# Shaping a minibinder to the macro domain of human coronavirus 229E

The target is the macro domain of replicase polyprotein 1a from human coronavirus 229E: KEKLNAFLVHDNVAFYQGDVDTVVNGVDFDFIVNAANENLAHGGGLAKALDVYTKGKLQRLSKEHIGLAGKVKVGTGVMVECDSLRIFNVVGPRKGKHERDLLIKAYNTINNEQGTPLTPILSCGIFGIKLETSLEVLLDVCNTKEVKVFVYTDTEVCKVKDFVSGLV

The starting design is a 68-residue minibinder: MIEQELIFPGRFGLWVRILLLRMPDGRYALRQWFYPEGEEPILDGESADWEEAEAREKQAELKERNAV

A model of the two together, with the target as the first chain:
Amino acid sequence: KEKLNAFLVHDNVAFYQGDVDTVVNGVDFDFIVNAANENLAHGGGLAKALDVYTKGKLQRLSKEHIGLAGKVKVGTGVMVECDSLRIFNVVGPRKGKHERDLLIKAYNTINNEQGTPLTPILSCGIFGIKLETSLEVLLDVCNTKEVKVFVYTDTEVCKVKDFVSGLV
Amino acid sequence: MIEQELIFPGRFGLWVRILLLRMPDGRYALRQWFYPEGEEPILDGESADWEEAEAREKQAELKERNAV
């Protein structure tokens, strides 16, 4: 059992780089956050990687939830347990007028869920929010417990390092 | 109007399509699809109200993130 080392630690937050297989197997956590859409349609990127990791269980259980409860509101989440892996599907906002308020809501949702999260930086892919904006909100909101963050690309690692280095 | 279209192989047997759109107001939008083999495309999402340079940078980051 080989553990992944964090590339950066800032206050209560440790940062890791890896794909789903790498971080799920290499990092200790209580639940992993999926950057989900309102329909819990896990069609590509992180969401698809998590579904592949669960051999399709994530998408099947997500579809059952949608059938019973409908779309997931922006800023909220749905916990899905695939065997021993707890996946918290959290819906972040798109780039726009209310992005900061909705990011605060989403990160509060993560922070309020019991346990140590392993979370991506929300909404900084196709939803278009700057990585630095989302990370700033994460650090402001998720400050009462141990939090673990993962990124995938070298560009993302560089942006995280640059942003954190500029904090006072 | 489509200003640029990127189509490339992605992870998990998917193809990825990213459109950069110039909107009537002169600002830009991005849209991303995943194309599973033999299945209907899945619209992953969209974002709007971009400056051109910012949109092109994000498009490049999305390619870096999704390409094999």

The site consists mostly of target loops. The binder's fourth strand runs alongside target R94, K95 and I126 to G128, while its helix reaches from target C124 to E156 and K159. On another side, binder F34 rests on target G43 and G44, and binder F12 meets the target helix bearing K48, A49 and V52.

All structures and binding effects described here are computed, not measured. Each candidate is built from, and compared with, the best design so far, called the working design.

## The flanking helices and the loops between them

With F12H+L14V+R65Q, the binder is predicted to bind the target better, and this candidate becomes the working design. H12 keeps the phenylalanine's contacts, while V14, on the second strand, settles against target K48, which leucine only grazed. In the binder helix, Q65 gives up a salt bridge to target E156. Binder D44 also gains a hydrogen bond to target N37. No single mutation can take the credit, but a design can evidently improve while losing a salt bridge.

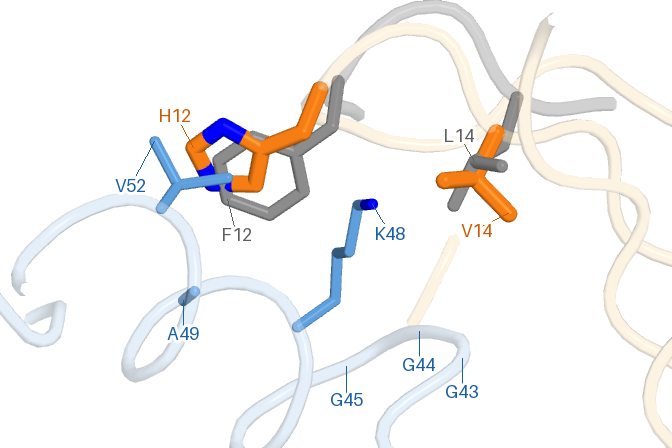
F12H and L14V near target K48, A49 and V52, with old side chains in gray, new ones in orange and target residues in blue. Each close-up shows one of several predicted models, with close polar atoms joined by dashes; a bond that most other predictions lack is treated as absent in the text.

In the presence of I42D+A48E+Q65E, predicted binding is diminished, and the candidate is set aside. On the fourth strand, D42 loses the isoleucine's packing against target A41, although E48 gains a backbone hydrogen bond to target K95. E65 places a negative charge beside target E156. Repulsion and lost packing are both plausible costs.

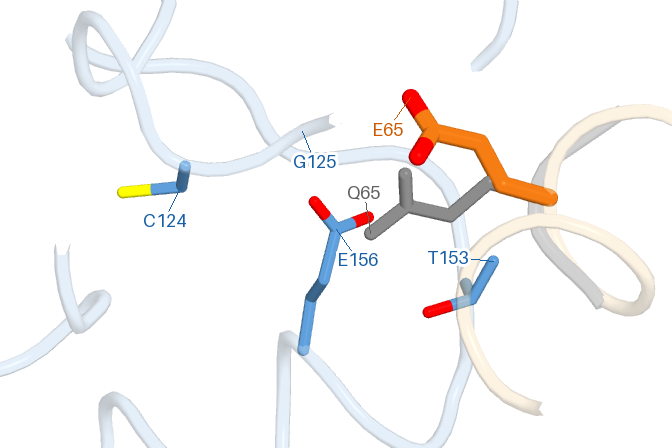
Q65E beside target T153 and E156.

Evaluated computationally, R11I+Q32W+L62F looks like a large downgrade and is discarded. On the first strand, I11 loses the arginine's contact with target Y152. W32, on the third strand, reaches target F127 as well as I126, while F62 in the helix keeps target I126 but loses G125. The binder shifts, breaking the links from its K58 and E61 to target C124 and K159. The larger rings may not fit around I126 in the original orientation.

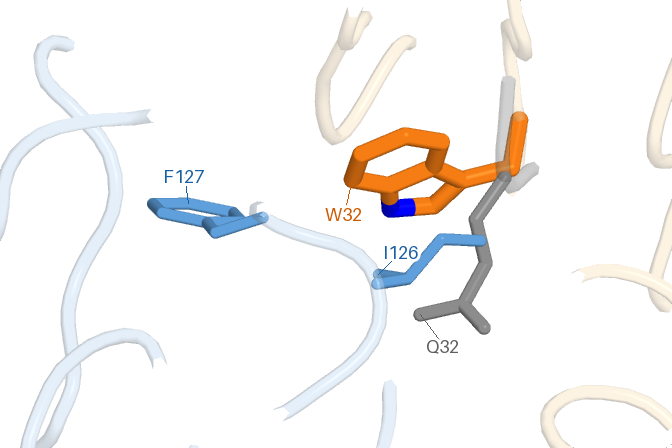
Q32W beside target I126 and F127.

Once H12D+F34N+Q65N is made, the modelled interaction is about as strong as in the working design, which is retained. Of the histidine's target partners, the smaller D12 keeps only V52. N34 still lies against target G43 and G44, and N65 gains a hydrogen bond to target T153. Gains and losses may cancel, or each may matter little.

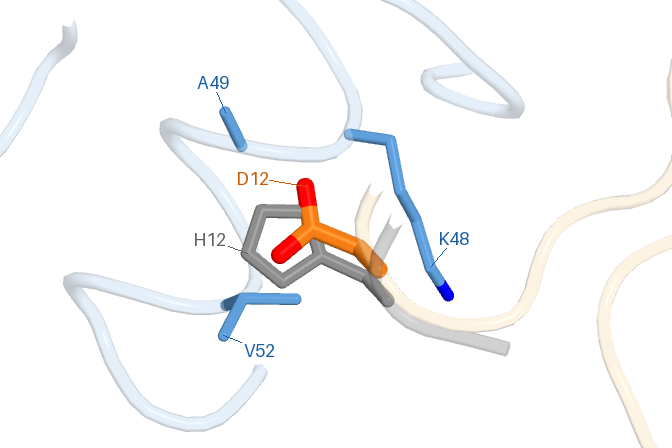
H12D near target K48, A49 and V52.

The V14L+E39D+D44E candidate is predicted to bind far worse and is dropped. L14 still meets target K48, and the loop residue D39 loses only a marginal contact with it. E44, one methylene longer than aspartate, no longer hydrogen bonds to target N37, and nearby binder I42 and S47 lose their packing. This suggests that the fourth strand fits best with the shorter side chain.

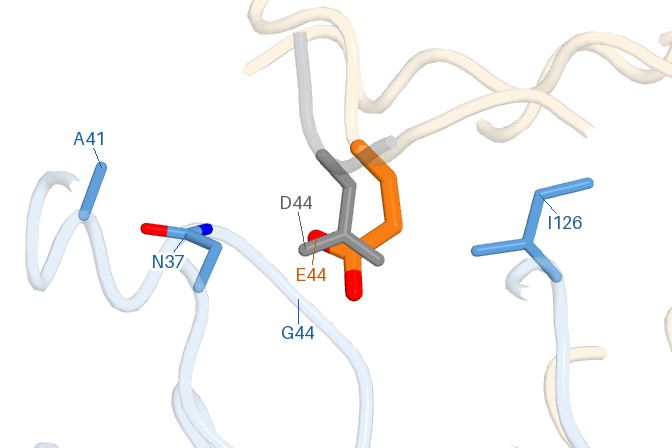
D44E near target N37, A41, G44 and I126.

## The sheet and its edge strand

Following E3V+W15I+L19A, the binder is expected to bind slightly more strongly, and all three mutations enter the working design. These positions on the first two strands make no stable contact with the target before or after, so the contacts do not explain the gain.

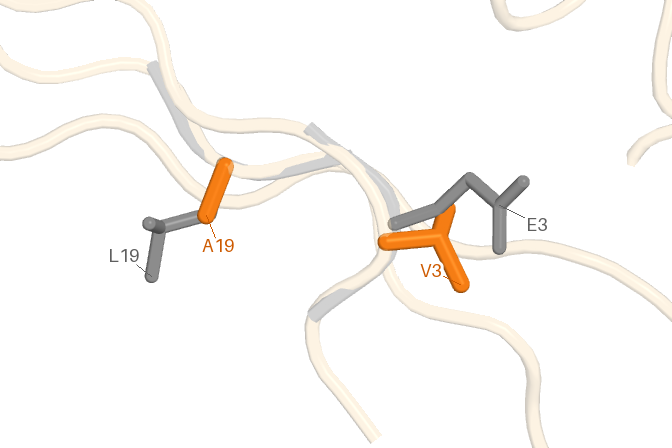
E3V and L19A, with no target residue near enough to be drawn.

With P36W+G45Y+N66S, the prediction is much weaker binding, so the working design stands. The loop residue W36 and the fourth-strand Y45 replace glancing contacts with hydrogen bonds to the backbone of target G43, and Y45 also bonds to target N37 and A41. S66 loses a faint contact from the helix. Meanwhile, binder H12 loses its packing with target K48 and V52, and V14 with K48. The added bulk may win new bonds at the expense of the existing fit.

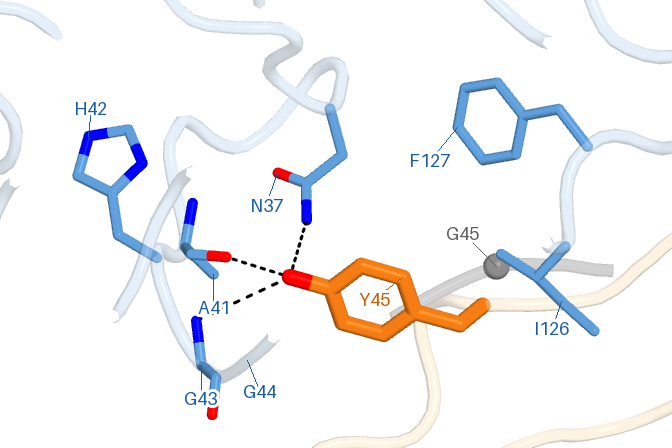
G45Y among target N37, A41, G43 and I126.

In the presence of Q32Y+D44M+A48M, computed binding is greatly diminished, and the mutations are rejected. Y32 adds a hydrogen bond to the backbone of target I126, but binder S47 loses its own. M44 packs against target N37 in place of hydrogen bonding, M48 keeps a backbone bond to target K95, and binder E46 loses its salt bridge to target R94. An aromatic at 32 and the removal of D44 each accompany a large loss again, though neither is isolated.

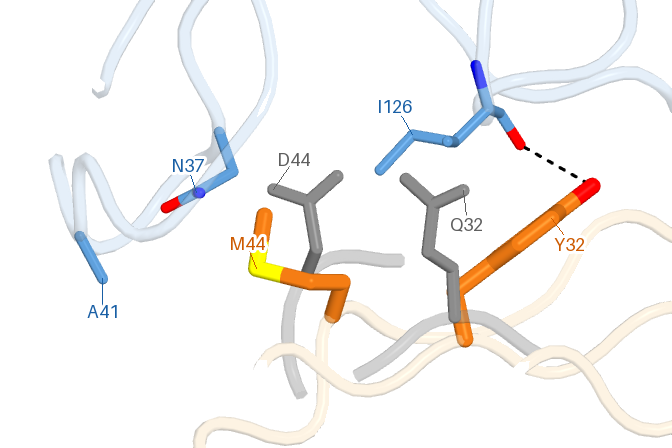
D44M and Q32Y near target N37, A41 and I126.

## The charged rim of the site

Checked in silico, V14L+W50F+Q65R looks like a downgrade and is not kept. F50, on the fourth strand, preserves the tryptophan's packing against target K95 and G128. The other mutations restore starting residues: L14 loosens from target K48, and R65 regains its salt bridge to target E156. However, binder D44 and E46 lose their links to target N37 and R94. The result supports the inference that V14, Q65 or both contributed to the first improvement.

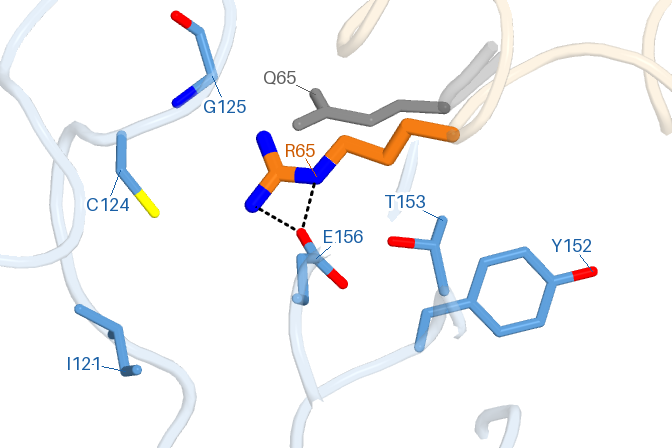
Q65R near target Y152, T153 and E156.

Once L30W+R31V+E46W is made, predicted binding is essentially preserved, and the working design stays as it is. Positions 30 and 31, on the third strand, only brush target I126 in either form. W46 trades the salt bridge with target R94 for a backbone hydrogen bond and still packs against that residue, so the charge pair appears replaceable.

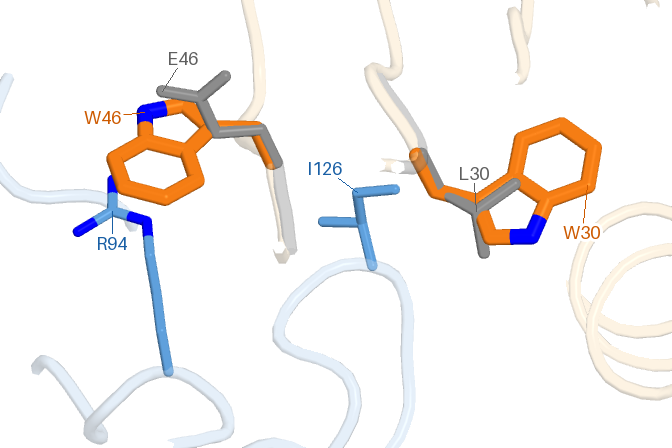
E46W and L30W with target R94 and I126.

The H12F+W50Y+Q65L candidate shows no clear gain or loss in computed binding and is not adopted. F12 covers the same target residues as histidine, Y50 keeps target K95 but loses G128, and L65 sits as loosely as glutamine did. Either ring seems to serve at position 12, and position 65 appears to tolerate varied uncharged side chains.

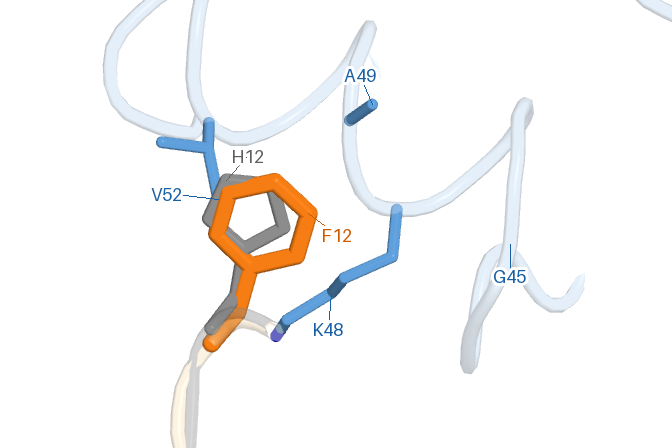
H12F beside target K48, A49 and V52.

Following R11Y+E46S+E61D, the binder is predicted to bind about as strongly as before, leaving the working design unchanged. Y11 hydrogen bonds to target Y152 where arginine packed, and S46 replaces the salt bridge to target R94 with a hydrogen bond. The shorter D61 scarcely reaches target K159, losing another salt bridge. Such pairs may contribute little because water competes for them, or new contacts from binder K58 to target G125 may compensate.

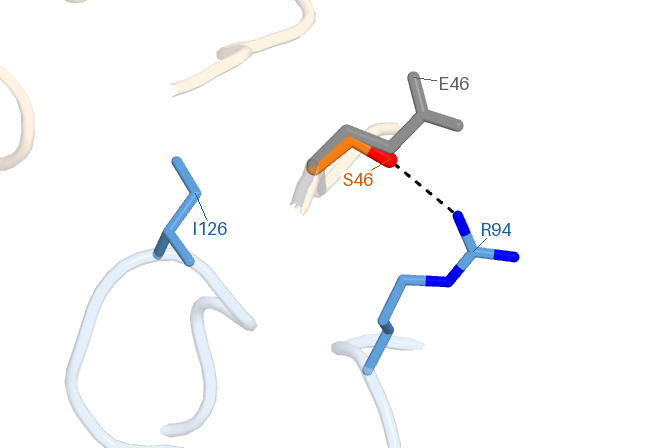
E46S near target R94 and I126.

## The binder loop facing target K48

With Q4R+P36E+L43F, the binder is predicted to bind slightly better, and this candidate becomes the working design. R4, on the first strand, remains out of contact, and F43, on the fourth, just grazes target N37. E36 forms a salt bridge with target K48, which proline hardly touched. That pairing is the likeliest contributor, although binder I42 also gains packing against target G43.

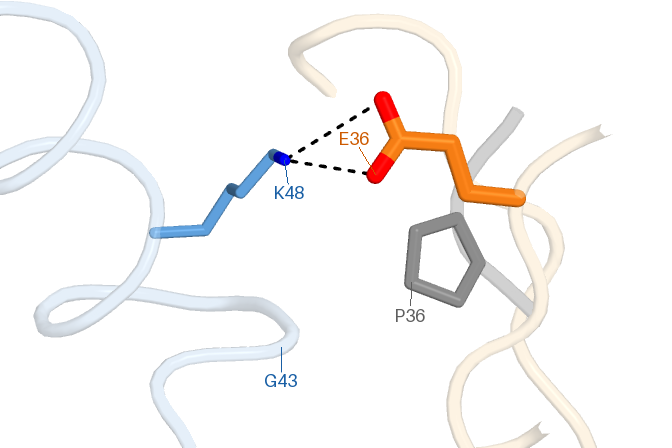
P36E beside target G43 and K48.

In the presence of L30W+E36Y+W50Y, modelled binding is diminished, and the candidate is set aside. W30 remains marginal, and Y50 again loses target G128. Y36 replaces the salt bridge to target K48 with packing and a hydrogen bond, while binder H12 and V14 lose their hold on that lysine. Since L30W and W50Y each appeared in a neutral candidate, suspicion falls on E36Y, whose effect on its neighbors resembles that seen with W36.

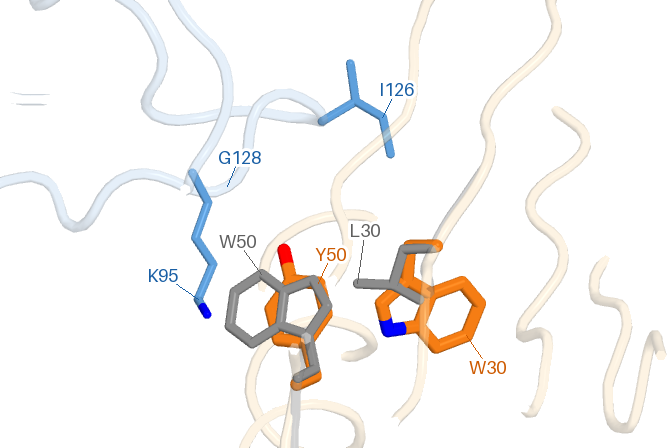
W50Y and L30W near target K95, I126 and G128.

## The whole interface

The best design combines F12H+L14V+R65Q, E3V+W15I+L19A and Q4R+P36E+L43F. It is predicted to bind far better than the starting design, and its interface is modelled with confidence.

Its sequence is: MIVRELIFPGRHGVIVRIALLRMPDGRYALRQWFYEEGEEPIFDGESADWEEAEAREKQAELKEQNAV

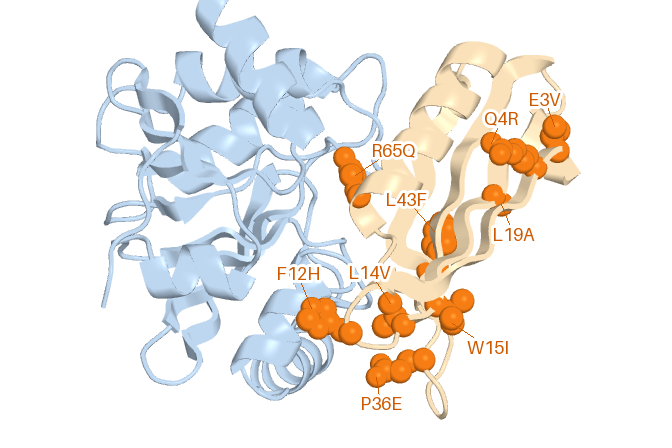
The final complex, with the target in pale blue, the binder in pale orange and side chains that differ from the start as orange spheres.

At the center of the site, the predictions favor a close fit around target C124 to G128, supplied by binder Q32, S47, K58, L62 and an aromatic residue at 50. The fourth strand adds backbone hydrogen bonds from positions 48 and 49 to target K95, hydrophobic packing from I42 to target A41 and G43, and a short polar side chain, D44, at target N37. Binder F34 covers target G43 and G44.

Around target K48, they favor a ring at binder position 12, a compact valine at 14 and, tentatively, glutamate at 36. Near target E156, they favor an uncharged residue at 65. Binder position 11 can meet target Y152 with arginine or tyrosine, and the salt bridges from positions 46 and 61 appear optional.

The changes to avoid are large aromatics at binder positions 32, 36 and 45, longer replacements for D44, and either charge at 65. Because every mutation was made alongside others, these preferences remain inferences. Across the site, the predictions tend to favor new contacts that leave the surrounding fit intact.